# Shaping a minibinder against a Chryseobacterium ATPase

The starting design is an 86-residue minibinder that lays its second helix across an ATPase from the Chryseobacterium group, possibly a single domain of that protein. All structures and binding effects here are inferred by computation, not observed.

Target sequence: METLKYQTEINASAARVWDVLWNENTYSKWTHFFCPDSQMTTDWEVGGKTYFTDSSKKNGMISTIERIEEPKYLVFKHLGEIADGVEDVTSDKVKAWNGSLEAYYLEENNGKTTLKVEVDSHEDFKDMFDKGFKKGLEVIKELSENH

Starting design: QRLSEDIRRFLARFAYSPFGFLAGATLVRRYENAETEEERQEAMAILQEFLRFMFGDDDDDDDADFDDEELEEILRLIRRFLRRRQ

Predicted complex (target, then binder):
């Protein structure tokens, strides 16, 4: 497990970048290359429930918000899987990766925002994340700058 | 065929990851929910786009494209791995 780091500079406010990241309409656009048709459902609470699922809401990943301060940072901690509506946060299958973090940091200076992304990942998936964030960060930047 | 050992090994390992499970579920669900041939072809195009993304060269070459029979076999493999997780 290693931490992958990505960064881009965006000519927009942190509040604008935050909206592009987490608004359901734009979330699906920048995540498309990782996972077409995926959805995020969250209660927006530290220690609460966050789900990343297919359209049925029955299959995907269970997470919690570890830290949040809008519009500065959001850190997810991944806990387990939901499969056909059945949650699993304890089996050996999920223990290989549960507790892994996915973090988004926004620093605004002079009307520009530096977006930094940090993702804990098994090295086998590094190429996937590199390609996915290359495309995803381009989409986030374009949407943020062309409002 | 390109579907052979490399793709099967990748899909098997990918299916154990939470991101791979989610991605596979979305691709299979779109195909299974298709009610018309047009919708089915759209699902296959999205699968092709995803596979280009996962296996394609950065040189924007078309050598990663799969034909319809290969795409259907890939969907069957993904569905099989998803079923094992249920």
């Amino acid at each position: 497990m290693e931490t992958l780091k990505y960064q881009t500079e965006i000519n927009a406010s942190a509040a604008r970048v935050w909206d592009v990241l987490w608004n359901e309409n734009t979330y699906s656009k920048w995540t498309h290359f990782f996972c077409p048709d995926s959805q995020m459902t969250t209660d927006w609470e530290v220690g609460g429930k966050t789900y990343f699922t297919d359209s049925s809401k029955k299959n995907g990943m269970i997470s919690t918000i570890e830290r949040i301060e809008e519009p500065k940072y959001l850190v997810f901690k991944h806990l387990g899987e939901i499969a056909d509506g059945v949650e699993d946060v304890t089996s050996d299958k999920v223990k290989a990766w549960n507790g892994s973090l996915e973090a988004y940091y926004l620093e605004e200076n002079n009307g520009k925002t530096t977006l930094k992304v940090e993702v804990d990942s098994h090295e086998d998936f590094k190429d996937m994340f590199d390609k996915g964030f290359k495309k995803g960060l381009e989409v986030i930047k374009e949407l943020s700058e062309n409002h | 065929q390109r579907l052979s050992e490399d793709i099967r090994r990748f899909l098997a390992r990918f299916a154990y990851s939470p991101f791979g499970f989610l991605a596979g579920a979305t691709l299979v669900r779109r195909y299974e929910n298709a009610e018309t041939e047009e919708e089915r072809q759209e699902a296959m195009a999205i699968l092709q786009e995803f596979l280009r993304f996962m296996f394609g060269d950065d040189d924007d070459d078309d050598d990663a494209d799969f034909d319809d029979e290969e795409l259907e076999e890939i969907l069957r493999l993904i569905r099989r791995f998803l079923r094992r997780r249920q």

On helix 2, binder P18, F19 and L22 meet a largely hydrophobic surface that includes target C35, F52, M61, W97 and F129. Helix 1 sets F14 against target F125 and M128, and helix 3 sets F53 against target F33. Binder R13, R30 and R85 form salt bridges with target D124, D37 and E81, respectively.

## 1. I7Q/F21L/L22M

This variant scores above the starting design. L21 keeps the old phenylalanine's contacts with target N59 and A83 but leaves G60. M22 stays against target C35, T53 and G60, trading S38 and F52 for D54. Position 7, on helix 1, remains off the interface. Flexible methionine may suit this uneven surface, but credit cannot be divided. All three substitutions enter the running best.

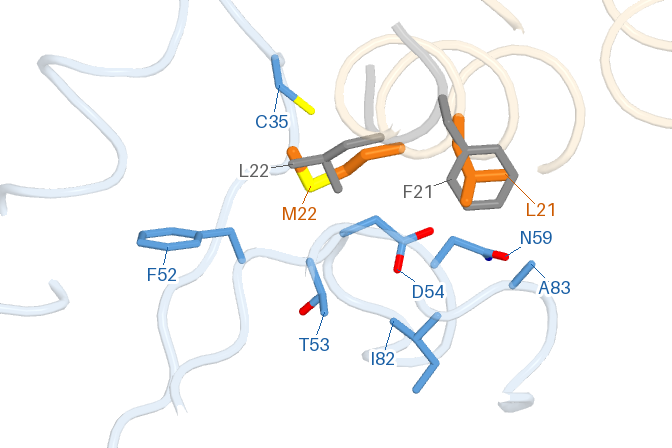
L22M and F21L near target C35, T53, N59 and A83, with old side chains gray, new ones orange and target residues blue. Here and below, any dashes link polar atoms that lie close in one sampled model; the text follows the consensus of the predictions, so the two can differ.

## 2. R13D/L21H

The modelled interaction gets weaker. R13 loses its salt bridge to target D124 and hydrogen bond to H122, and the aspartate only grazes F125. H21 keeps target A83 but not N59. An acid is a poor partner for D124, though either substitution could be responsible. Neither is kept.

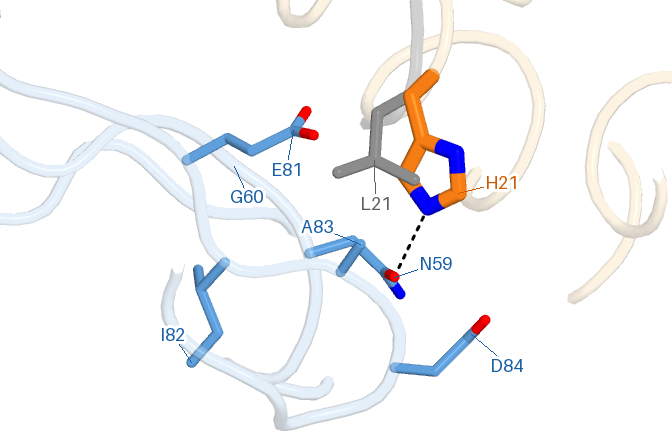
L21H beside target N59 and A83.

## 3. R13I/F19V

By the model, this variant is far less likely to bind than the running best, and it cannot be placed reliably. Isoleucine cannot reproduce the arginine's bond to target D124, and valine shortens a side chain that now only brushes target M128. Both are dropped.

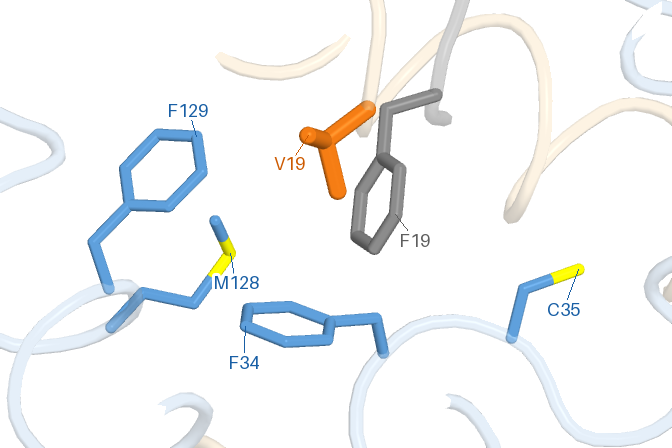
F19V with target F34, C35, M128 and F129.

## 4. F10Y/P18L/F19Y

These substitutions are predicted to diminish binding sharply, leaving no dependable arrangement to inspect. In the running best, F10 rests on target F125 and P18 on M61 and W97. Added hydroxyls or extra bulk could disturb these nonpolar contacts, but the causes cannot be separated. The variant is discarded.

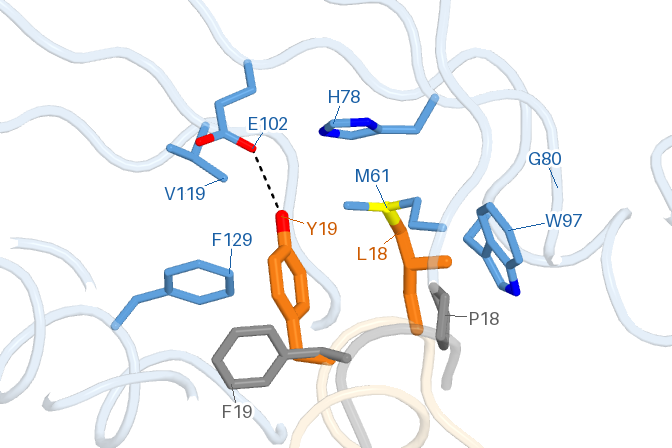
P18L and F19Y among target M61, W97, E102 and F129.

## 5. F19Q

Glutamine here scores far below the running best and is not kept. It reaches target F129, where the phenylalanine lightly met M128. Nearby, binder L21 exchanges target A83 for W97, M22 exchanges D54 for F52, and A25 leaves N59. Helix 2 seems to reseat in this background, which may matter more than the amide's own contact.

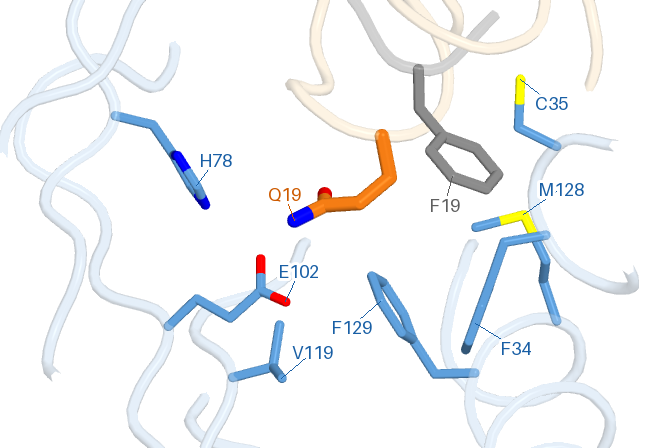
F19Q near target M128 and F129.

## 6. P18M

The modelled interaction gets much weaker, and the binder's placement becomes uncertain. Proline, at the start of helix 2, lies against target M61 and W97. Its compact, rigid ring probably both shapes the helix entrance and fits that surface, which a long methionine would do poorly. Proline stays.

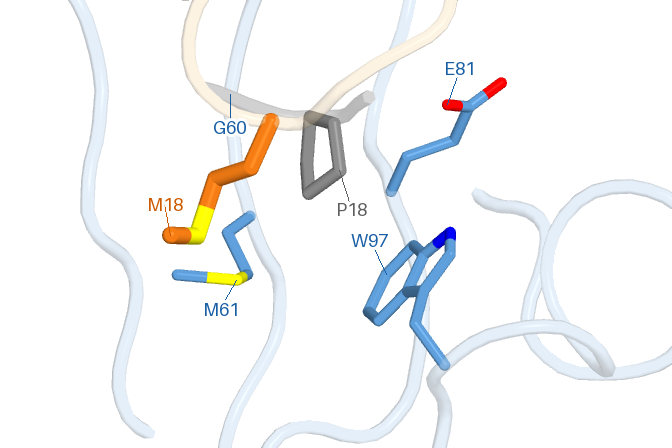
P18M, laid onto the earlier design's pose, beside target M61 and W97.

## 7. P18A/F19K

This pair is far less likely to bind, by the model, and yields no trustworthy complex. Alanine removes the ring that met target M61 and W97, while lysine brings charge toward the nonpolar M128. The result fits a need for proline, although lysine may contribute. Both are set aside.

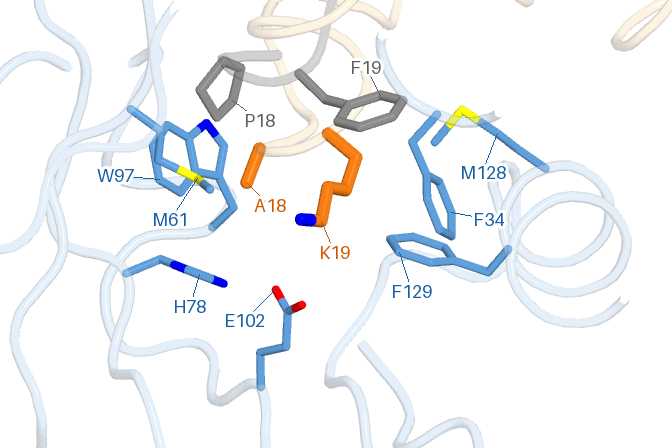
P18A and F19K with target M61, W97, M128 and F129.

## 8. F19R/L21F/G56V

The variant scores far below the running best. R19 gains a salt bridge to target E102, a hydrogen bond to Y27 and contact with M61 and F129. However, the binder moves: F21 meets target E81, K93 and W97 instead of N59 and A83, and F14 leaves M128. In a binder loop, V56 loses glycine's backbone hydrogen bond to target K131. The new bonds apparently do not repay the disruption, and nothing is retained.

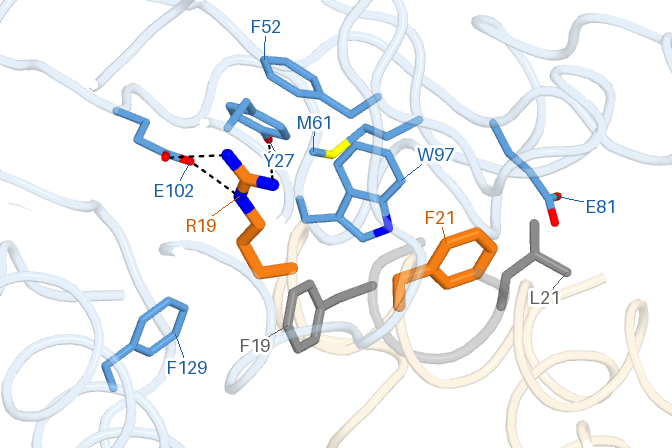
F19R and L21F near target Y27, E81, W97 and E102.

## 9. F19V

Alone, valine is predicted to diminish binding, so phenylalanine stays. V19 only skims target F34, M128 and F129, and binder M54 loses M128. A short, branched side chain may fill this space poorly. The drop is smaller than in variant 3, suggesting that R13I added harm there.

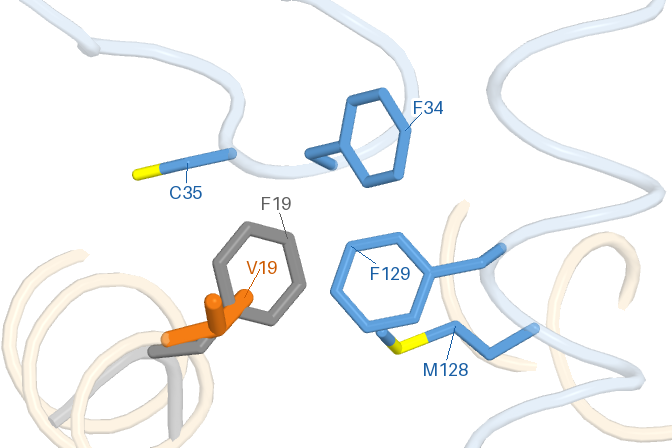
F19V facing target F34, M128 and F129.

## 10. A23P/R85M

The modelled interaction gets weaker, and neither substitution is adopted. P23 touches target C35 just as alanine does. On helix 4, M85 gives up the salt bridge to target E81 and forms a backbone hydrogen bond with K93, while binder M54 leaves M128. The lost charge pair or proline's strain on helix 2 could be the cost.

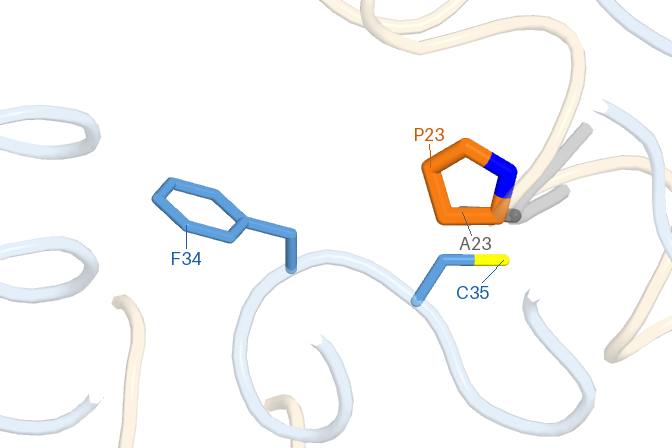
A23P next to target F34 and C35.

## 11. F19E/A23V

This variant is much less likely to bind, by the model, and is dropped. E19 contacts target F129 but brings a negative charge close to E102, and V23 only brushes F34 and C35. The binder sits differently, with F14 losing target M128 and L21 losing A83. Charge repulsion is a plausible contributor, though it is not isolated.

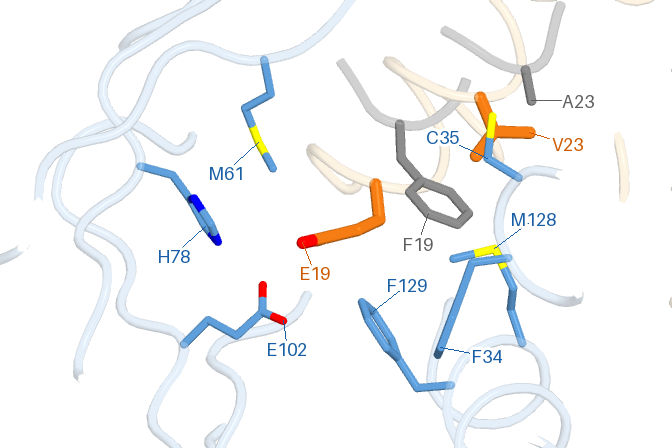
F19E and A23V near target F34, C35, E102 and F129.

## 12. Y16Q

Glutamine on helix 1 is predicted to boost binding and joins the running best. Tyrosine leaned on target K93, whereas Q16 only grazes K93 and E81. Binder M22 moves from target D54 to F52, and E49 gains F33. A smaller polar residue may let the helices settle better, but its own contacts do not explain the gain.

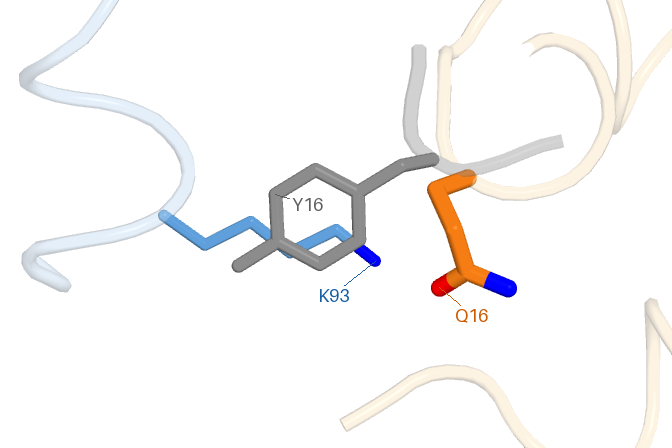
Y16Q beside target K93.

## 13. F50Y/M54L

This helix 3 pair scores above the running best and is carried forward. F50 only skimmed target F33 and F34, whereas Y50 rests against F34 and P36 and hydrogen-bonds to the F34 backbone. Position 54 trades contact with target M128 for a backbone hydrogen bond to K131. Tyrosine offers both a ring and a hydrogen-bond donor, a plausible advantage here, but leucine may share the credit.

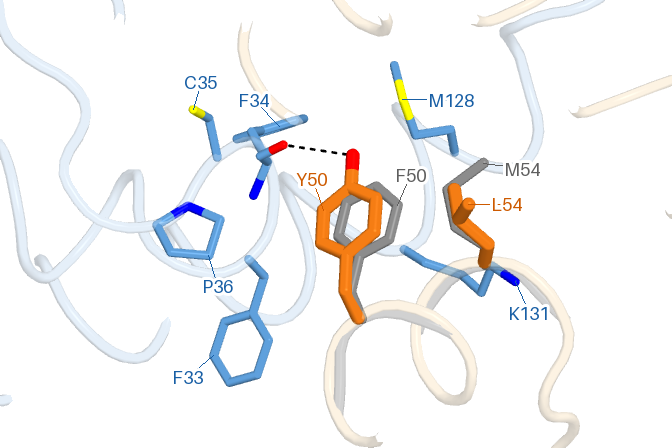
F50Y and M54L with target F34, P36, M128 and K131.

## 14. F19Q/A23P/A64I

The variant scores about level with the running best, which stays unchanged. F19 by now lies against target M61, F125, M128 and F129, and glutamine keeps all but M61. P23 meets target C35 more fully than alanine, and loop position 64 stays off the interface. The tolerance of P23 hints that R85M was the cost in variant 10, although the background differs.

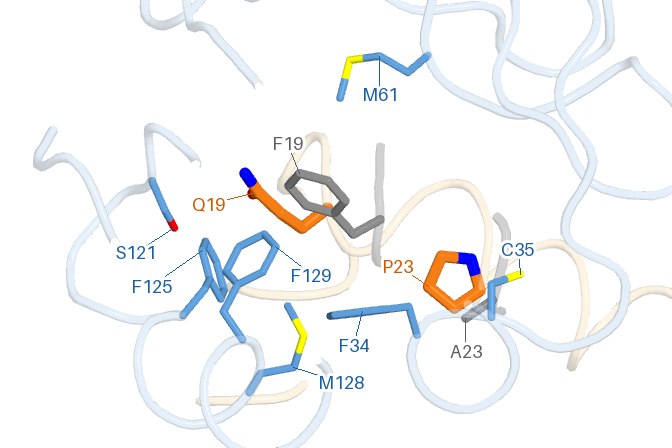
F19Q and A23P near target C35, F125, M128 and F129.

## 15. F19Q

The modelled interaction is essentially unchanged, and F19 remains. Glutamine retains only target F129, yet the large penalty of variant 5 is gone. Perhaps the substitutions since adopted at 16, 50 and 54 hold the binder well enough to tolerate it. A substitution's effect can depend on its background.

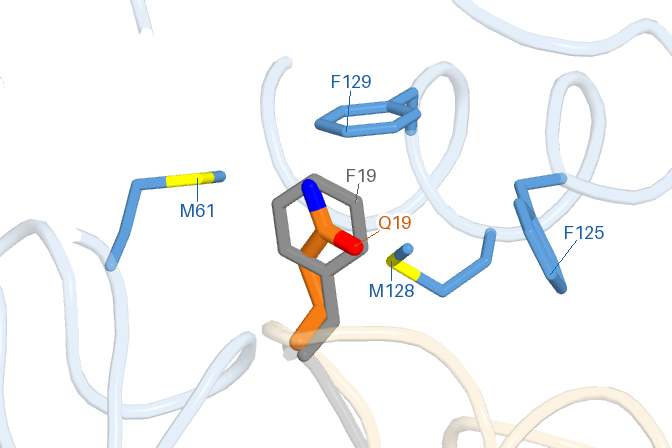
F19Q among target M61, F125, M128 and F129.

## 16. A23D/R30I/E49S

Together these are predicted to diminish binding greatly, and none is kept. D23 places a charge at the edge of nonpolar target F34, C35 and P36. I30 loses the salt bridge to target D37, and S49 loses the hydrogen bond to H32. Any of these changes could contribute.

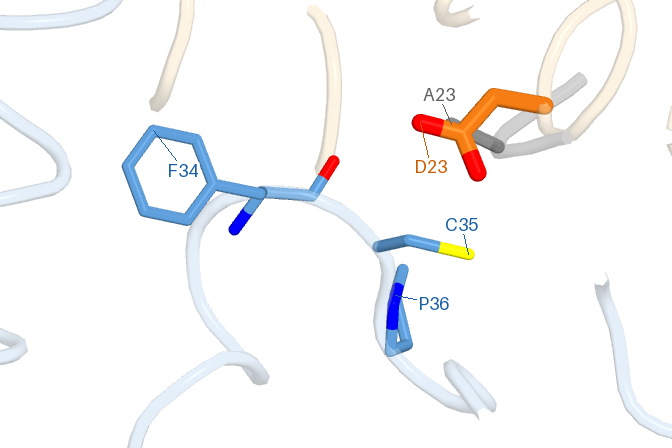
A23D beside target F34, C35 and P36.

## 17. F19M/Y50R/L54M

This variant scores far below the running best and is discarded. M19 keeps target M128 and F129 but swaps M61 and F125 for F34. R50 hydrogen-bonds to the backbone of target F33 and F34, yet lacks the tyrosine's ring contact with F34. M54 loses the backbone bond to target K131, and binder T26 and I46 lose their packing against P36. Hydrogen bonds alone seem unable to replace close nonpolar fit.

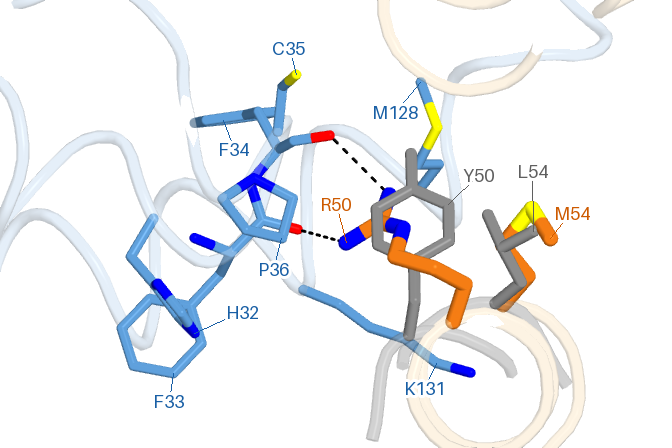
Y50R and L54M with target F33, F34, P36 and K131.

## What this target wants

The overall best is variant 13, carrying I7Q/Y16Q/F21L/L22M/F50Y/M54L. By the model, it is far more likely to bind than the starting design, and its interface is predicted with confidence.

Final design: QRLSEDQRRFLARFAQSPFGLMAGATLVRRYENAETEEERQEAMAILQEYLRFLFGDDDDDDDADFDDEELEEILRLIRRFLRRRQ

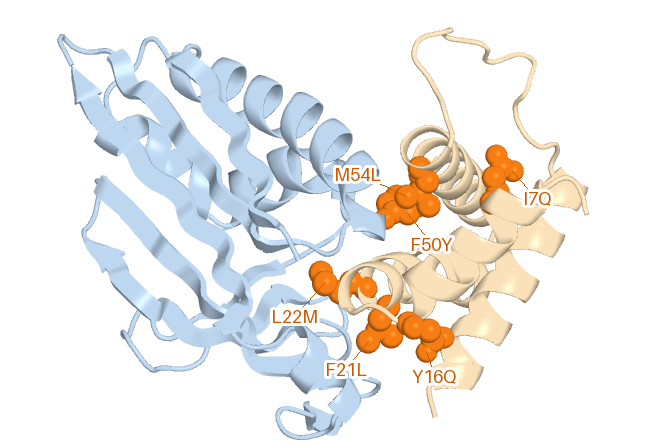
The whole final complex, with the target pale blue, the binder pale orange and side chains that differ from the start as orange spheres.

The predictions favor a hydrophobic center. Keep proline at 18 against target M61 and W97, with binder F10, F14 and F19 covering the patch around target F125 and M128. Glutamine at 19 is tolerated only in the later background. The favored set of L21 and M22 fits target A83 and the C35/F52 surface, respectively. On helix 3, the predictions favor Y50 against target F34 and P36 together with L54 at K131, while F53 covers target F33.

Around the rim, they favor a modest polar side chain at 16 and the retention of binder R13, R30, E49 and R85 opposite target D124, D37, H32 and E81, although these pairings were only ever removed alongside other changes. Avoid replacing P18, putting valine or a charge at 19, or trading established packing for extra polar bonds.